The target is a DUF3263 domain-containing protein from Microbacterium, or possibly one domain of it, with the sequence MPLTDRDRAILDFEAEWRRHAGAKEEAIRADLALSPARYYQLLGRLIDTTEAQEHDPMLVKRLRRVRDERLATQSRHASPR

The starting binder is an antibody Fv, numbered sequentially along each chain: VH: QVQLLESGAELARPGASVKLSCKASGYTFTSSFMQWVRQRPGQGLEWIGAILPFSGLIRYSQKFKGKATLTADTSSSTASMQLSSLASEDSAVYYCARLPTLSQYWGQGTSVTVSS VL: DIQMTQSPSSLSASLGGKVTITCKANQDISNLLAWYQHKPGKGPRLLIYYSSNLASGISSRFSGSGSGRDYSFSISNLEPEDAATYYCLQVYNTLRTFGGGTKLEIK

Modelled complex:
């Protein structure tokens, strides 16, 4: 499925905000007119698509790595004793 | 490289309308708000409004509701502002700009002169 | 709408000196505030974003600080080229608001 204009806006925002702490959620509202919850829901769907990878392969690679590290951390904390 | 190229200077009579354009290049046009700002001679910067092309969302400063009408044409990556019912106080330089929270890009400005 | 009260409206200062300009918002804007320089015949130039971060290519003589509703901007070691009008801009929501501006003259 081709990226929508909104999809491209989300990916480009995420690339720009890579290293900036604080106020990202306010900036999502101000720059994209999206709630942070909806932004992350849409972003989460996007990072597994071929179209997003073609649009920004470095961003998608990074976001997939961050997700995988988070899941590995959750697995360790959830391990039974 | 991001560029915002504005249309040329306008001379108009009171009561007329003009349409200013701003052609964007160097980024995905639909991905961020296009902002419009004016400066009257000897006055400060005034935010007029903004349009978000991917959603069609438009915002106006209260002062400019009814004065300014914003549109965007995604096929030509061009944003436009129509100013209606021109009066002498509308003589100013008008800028288009991208003003995201982390950066900014400005057009060169379009001079509008309203005289009888 | 968010209102920005910028002060002073004008000031005059000597070369090599330091000036400070303030902006106060009518609500918390979470550091989503920029500072601009504007000279006649040129477009506005971004100096500071996110209240305290220098924009690309901007001298460290410019600085910004603040939080919540109260923000400050300073220029140290004033140079003749610093004569300009300075504006804060709130970028907290989809509406934008400029402060009223501060005209700086260098003596």
């Amino acid at each position: 499925m081709p990226l929508t204009d909104r999809d491209r806006a989300i990916l480009d925002f995420e690339a720009e905000w890579r290293r900036h702490a604080g106020a990202k959620e306010e900036a999502i509202r101000a720059d994209l007119a999206l709630s942070p919850a909806r932004y992350y829901q849409l972003l989460g769907r996007l990072i597994d698509t071929t179209e997003a990878q073609e649009h920004d392969p470095m961003l998608v690679k990074r976001l997939r790595r961050v997700r995988d590290e988070r899941l590995a951390t959750q697995s360790r904390h959830a391990s039974p004793r | 490289q991001v560029q915002l190229l504005e249309s040329g200077a306008e001379l108009a009579r009171p009561g007329a309308s003009v349409k200013l354009s701003c052609k964007a290049s160097g980024y995905t046009f639909t991905s961020s708000f296009m902002q419009w700002v004016r400066q009257r001679p000897g006055q400060g910067l005034e935010w007029i409004g903004a349009i978000l092309p991917f959603s069609g969302l438009i915002r106006y400063s209260q002062k400019f509701k009814g004065k300014a009408t914003l549109t965007a044409d995604t096929s030509s990556s061009t944003a436009s502002m129509q100013l209606s019912s021109l009066a002498s106080e509308d003589s100013a330089v008008y800028y288009c700009a991208r003003l995201p929270t982390l950066s900014q890009y400005w057009g060169q400005g379009t001079s509008v002169t309203v005289s009888s | 709408d968010i209102q920005m009260t910028q002060s002073p409206s004008s000031l005059s200062a000597s070369l090599g000196g330091k000036v400070t300009i303030t902006c106060k918002a009518n609500q918390d804007i979470s550091n989503l505030l920029a500072w601009y320089q504007h000279k006649p015949g040129k477009g506005p130039r971004l100096l500071i974003y996110y209240s305290s971060n220098l924009a690309s290519g901007i001298s460290s003589r410019f600085s910004g600080s603040g939080s919540g509703r109260d923000y400050s901007f300073s220029i140290s070691n004033l140079e003749p080229e610093d004569a300009a009008t300075y504006y804060c801009l709130q970028v907290y929501n989809t509406l934008r608001t400029f402060g009223g501006g501060t005209k700086l003259e260098i003596k």

The site is largely helical, spanning target Asp5 to Trp17 and Glu26 to Leu32, with loop residues His20, Gly22, Ala23 and Ala33. Heavy-chain CDR-H1 and CDR-H2 cover the stretch around Asp5, CDR-H3 reaches Trp17 and Asp31, and the light chain lies along Ala23 to Ala33. All structures and binding changes come from prediction, and none is measured. Each variant is compared with the parent sequence, the best design up to that point.

Heavy-chain L102I with light-chain L32M and Y50P is predicted to be tolerated, leaving the parent sequence in place. Ile102 keeps leucine's contacts with target Glu16 and Trp17 and trades His20 for Phe13. Met32 shifts from target Ala23 toward Ala27, while Pro50 loses Ala23, so some rearrangement seems acceptable here.

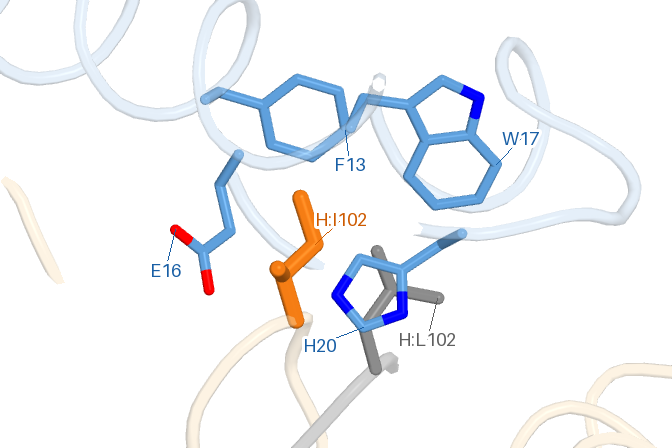
Heavy-chain L102I near target Phe13, Glu16, Trp17 and His20, with the old side chain gray, the new one orange and target residues blue. Here and below, any dashes link polar atoms that lie close in one sampled model; the text follows the consensus of the predictions, so the two can differ.

Heavy-chain T28H and T101L, together with light-chain S30Y, are strongly disfavored by the calculation, and no reliable complex emerges. In the parent sequence, Thr101 sits against target Ala27 and hydrogen-bonds to Asp31, whereas the other two positions are peripheral. Leucine lacks the hydroxyl and may be too bulky there.

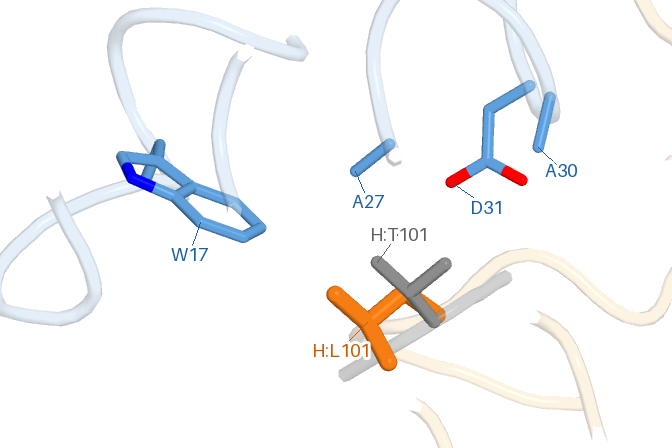
Heavy-chain T101L beside target Trp17, Ala27, Ala30 and Asp31.

For light-chain L32F and N53S, the predicted effect is negative, and the binding mode becomes uncertain. Leu32 ordinarily rests against target Ala23 and Glu26, while Asn53 only grazes His20. A rigid ring may fit less easily than leucine or methionine.

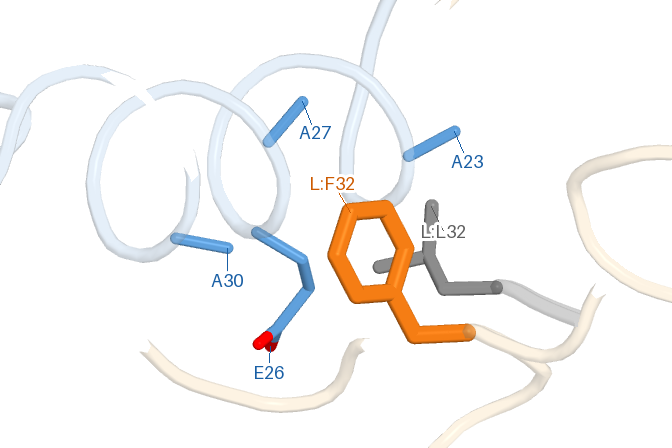
Light-chain L32F beside target Ala23, Glu26, Ala27 and Ala30.

Combining heavy-chain L57F and L102P is predicted to be severely damaging, with no dependable placement on the target. Proline would shorten the side chain that covers target Glu16, Trp17 and His20 and constrain CDR-H3. Phe57 also adds bulk near target Ala33.

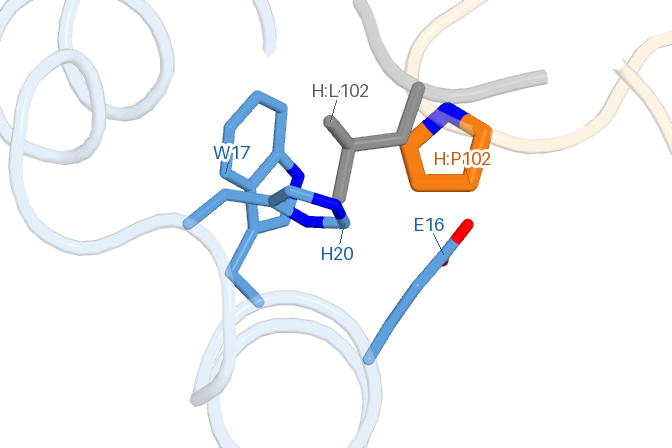
Heavy-chain L102P near target Glu16, Trp17 and His20.

The variant carrying heavy-chain F54N and T101A is favored by the calculation and becomes the parent sequence. Ala101 retains the backbone hydrogen bond to target Asp31, suggesting that threonine's hydroxyl is dispensable. Asn54 gives up the ring's contacts with target Asp5, Arg6 and Ala9, but heavy-chain Thr28 now meets Asp5 and Ala9, and the Thr30 backbone bonds to Asp5. Neither substitution can be credited alone.

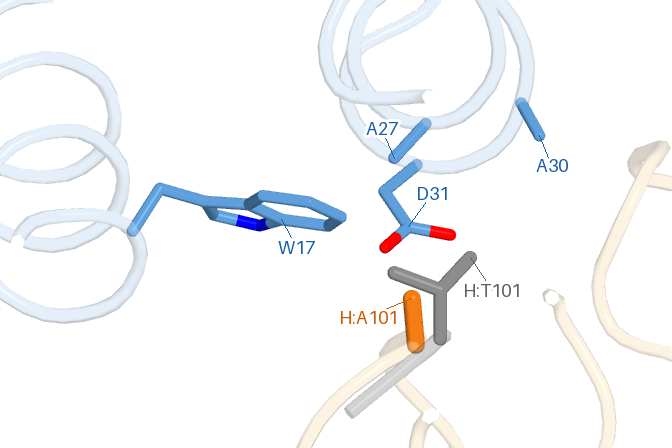
Heavy-chain T101A beside target Trp17, Ala27, Ala30 and Asp31.

With heavy-chain F33A and N54F plus light-chain S51T, the predicted effect is strongly negative, and the complex cannot be modelled with confidence. Neither Asn54 nor Ser51 holds a stable contact in the parent sequence, whereas Phe33 lies against target Asp31. Removing that ring plausibly leaves a gap.

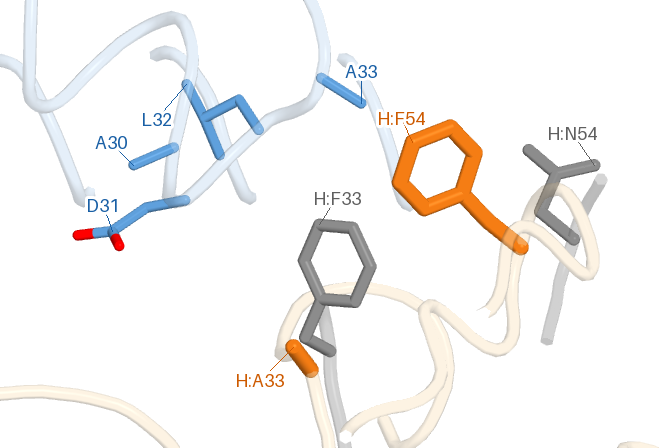
Heavy-chain N54F and F33A, overlaid on the earlier design's pose, with target Ala30, Asp31, Leu32 and Ala33.

Heavy-chain T30N, S31A and L102V are together disfavored by the calculation. Asn30 keeps a hydrogen bond to target Asp5 but loses the one made through its backbone, and Ala31 lacks serine's bond to the target Arg6 backbone. Val102 still reaches target Glu16 and Trp17, so the lost polar contacts offer the more visible explanation.

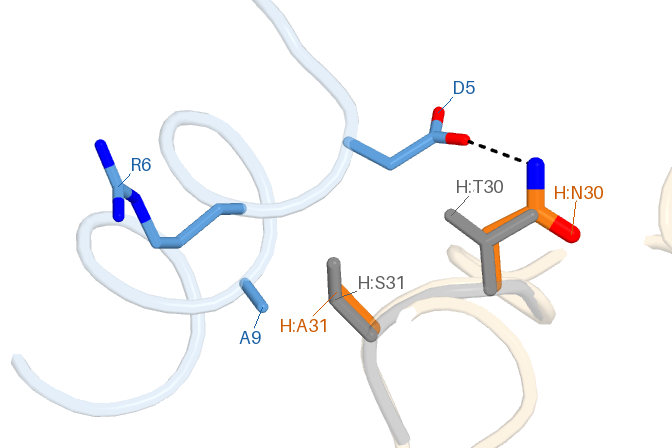
Heavy-chain S31A and T30N near target Asp5, Arg6 and Ala9.

Introducing heavy-chain P100E with light-chain S30R and Y92D is predicted to be highly damaging. Glu100 brings a negative charge close to target Asp31, and Asp92 largely surrenders tyrosine's contact with Glu26, another acid. Repulsion probably outweighs the contact that Arg30 gains with Glu26.

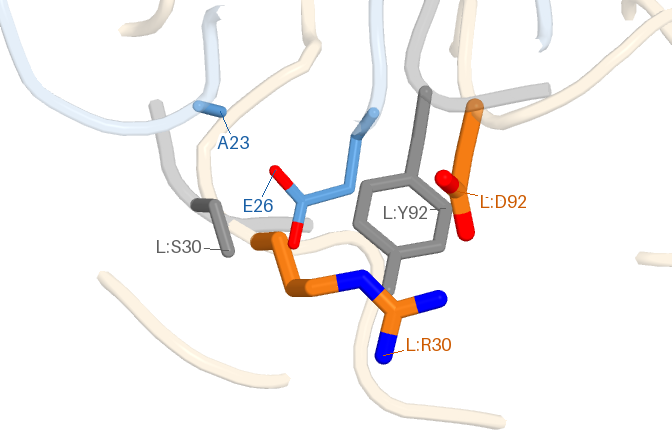
Light-chain S30R and Y92D near target Ala23 and Glu26.

Heavy-chain S31K paired with light-chain R96G is heavily disfavored and yields no credible bound structure. Glycine removes the salt bridge from Arg96 to target Asp31, while lysine replaces a small hydrogen-bonding residue with a long cation near target Arg6. Either could account for the loss.

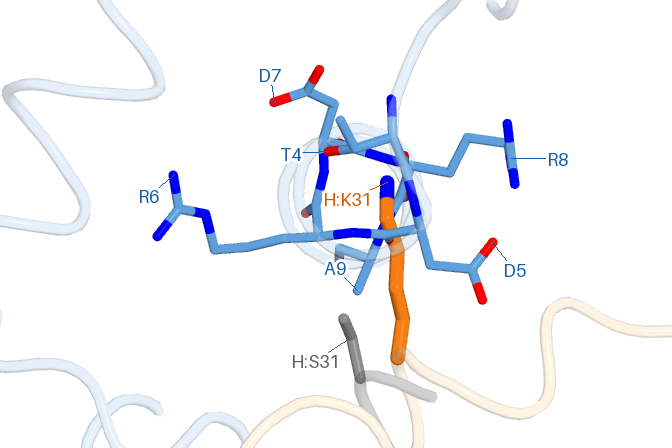
Heavy-chain S31K, overlaid on the earlier design's pose, with target residues Thr4 through Ala9.

The predicted effect of light-chain Y92H and R96L is sharply negative, leaving the docking unresolved. Histidine offers target Glu26 a smaller ring, and leucine cannot balance the charge of target Asp31. The missing salt bridge is again a suspect.

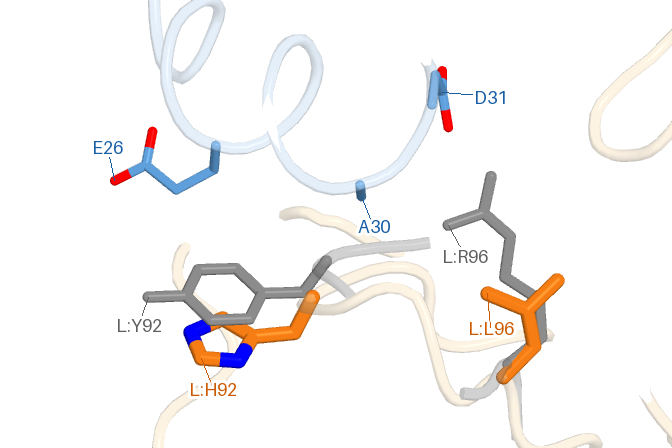
Light-chain Y92H and R96L, overlaid on the earlier design's pose, with target Glu26, Ala30 and Asp31.

A variant with heavy-chain N54Y and L102M and light-chain T94A is strongly disfavored by the calculation. Tyr54 finds no lasting partner, and Met102 preserves the contacts with target Glu16 and Trp17. Ala94, however, loses threonine's hydrogen bond to the target Ala30 backbone, and CDR-H1 loosens around target Asp5, Arg8 and Ala9. Both losses may contribute.

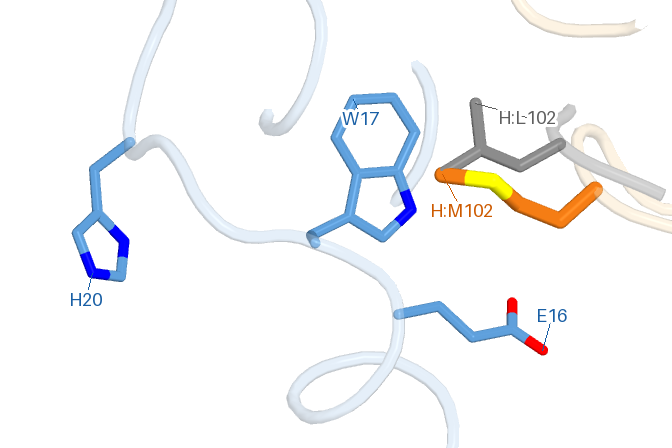
Heavy-chain L102M near target Glu16, Trp17 and His20.

Heavy-chain T28I and L102F with light-chain R96S are predicted to be very damaging, and no trustworthy arrangement results. Isoleucine removes a hydroxyl beside target Asp5, Arg8 and Ala9, and phenylalanine may crowd target Trp17. Serine also abolishes the salt bridge to Asp31, although no variant isolates that loss.

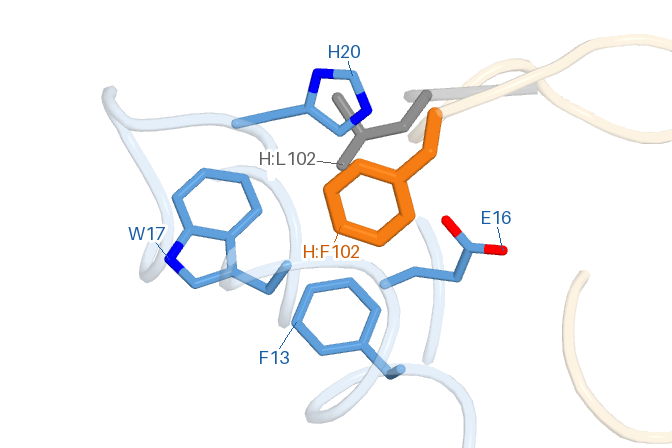
Heavy-chain L102F near target Phe13, Glu16, Trp17 and His20.

For heavy-chain L102P with light-chain Y50R, the predicted effect is large and negative, with the binder's position undetermined. Tyr50 normally covers target Gly22 and Ala23 and hydrogen-bonds to the Gly22 backbone. Since an earlier variant tolerates its replacement and both Pro102 variants fare badly, Pro102 is the likelier cause.

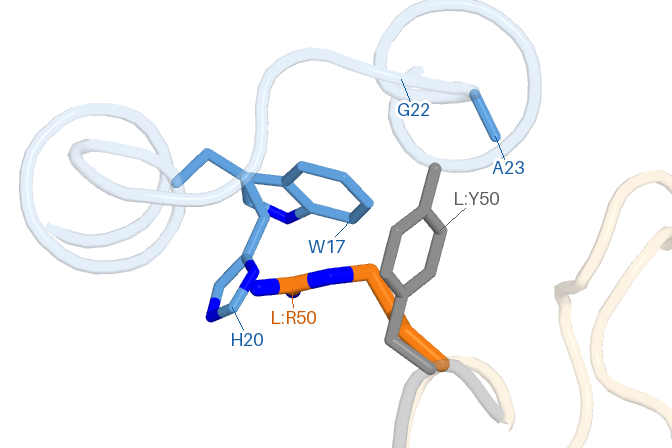
Light-chain Y50R, overlaid on the earlier design's pose, with target Trp17, His20, Gly22 and Ala23.

Heavy-chain N54F and P100T are predicted to be advantageous, and both enter the parent sequence. The restored Phe54 again covers target Asp5, Arg6 and Ala9, while Thr100 contacts Asp31 more fully than proline, without glutamate's charge. Heavy-chain Leu52 regains target Leu32 and Ala101 meets Trp17, although Thr28 loses contacts. The earlier gain may therefore owe more to T101A than to F54N.

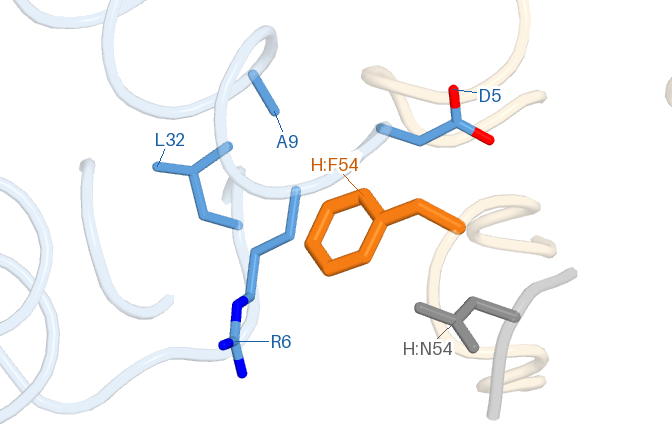
Heavy-chain N54F beside target Asp5, Arg6, Ala9 and Leu32.

With heavy-chain S32Y and L57V and light-chain Y92W, the predicted effect is positive, and all three are carried forward. Val57 settles against target Ala33, which leucine only brushes, Trp92 maintains the aromatic contact with Glu26, and Tyr32 lightly touches Asp12. Hydrogen bonds form from heavy-chain Ser31 to target Asp12 and from light-chain Thr94 to the Ala30 backbone, while heavy-chain Thr30 loses its bond to Asp5. The gain may reflect several small adjustments.

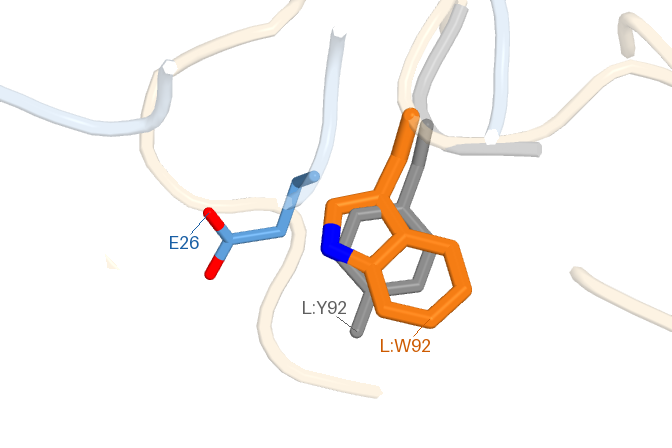
Light-chain Y92W beside target Glu26.

Heavy-chain T30P and S31T are predicted to be tolerated, with no clear change, so the parent sequence stands. Pro30 still contacts target Asp5. Thr31 loses the hydrogen bond to target Asp12 but touches Asp5 and Arg8 as well as Ala9, which may compensate.

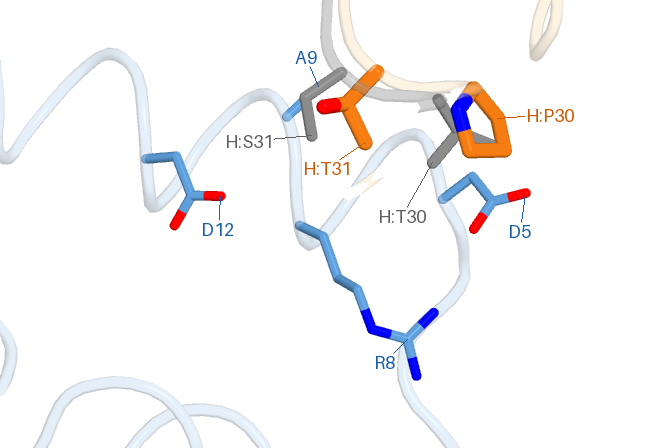
Heavy-chain S31T and T30P near target Asp5, Arg8, Ala9 and Asp12.

The best design carries heavy-chain S32Y, L57V, P100T and T101A and light-chain Y92W. It has a confidently modelled interface and is predicted to be far better than the start: VH: QVQLLESGAELARPGASVKLSCKASGYTFTSYFMQWVRQRPGQGLEWIGAILPFSGVIRYSQKFKGKATLTADTSSSTASMQLSSLASEDSAVYYCARLTALSQYWGQGTSVTVSS VL: DIQMTQSPSSLSASLGGKVTITCKANQDISNLLAWYQHKPGKGPRLLIYYSSNLASGISSRFSGSGSGRDYSFSISNLEPEDAATYYCLQVWNTLRTFGGGTKLEIK

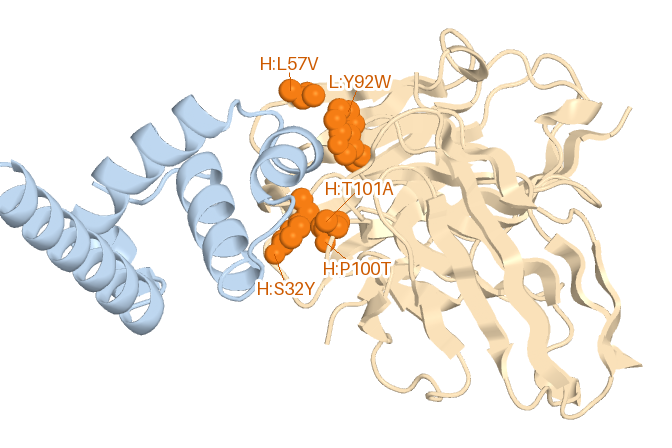
The final complex, with the target pale blue, the binder pale orange and side chains that differ from the start as orange spheres.

The predictions favor a binder organized around target Asp31, with a salt bridge from light-chain Arg96, the ring of heavy-chain Phe33 alongside, and a backbone hydrogen bond from a small residue at heavy-chain position 101. Nonpolar contact comes from heavy-chain Leu102 against target Trp17, where isoleucine also appears acceptable, and from Leu52, Phe54 and Val57 across target Ala9, Leu32 and Ala33. An aromatic residue at light-chain position 92 covers target Glu26. Hydroxyl-bearing residues supply the remaining hydrogen bonds: heavy-chain Thr28 and Ser31 to target Asp12, heavy-chain Ser103 to Glu16, and light-chain Tyr50 and Thr94 to the Gly22 and Ala30 backbones.

With the caveat that substitutions are evaluated only in combination, the predictions argue against removing light-chain Arg96 or heavy-chain Phe33, placing acids near target Asp31 or Glu26, introducing proline at heavy-chain position 102, and adding bulk at heavy-chain position 101 or a ring at light-chain position 32.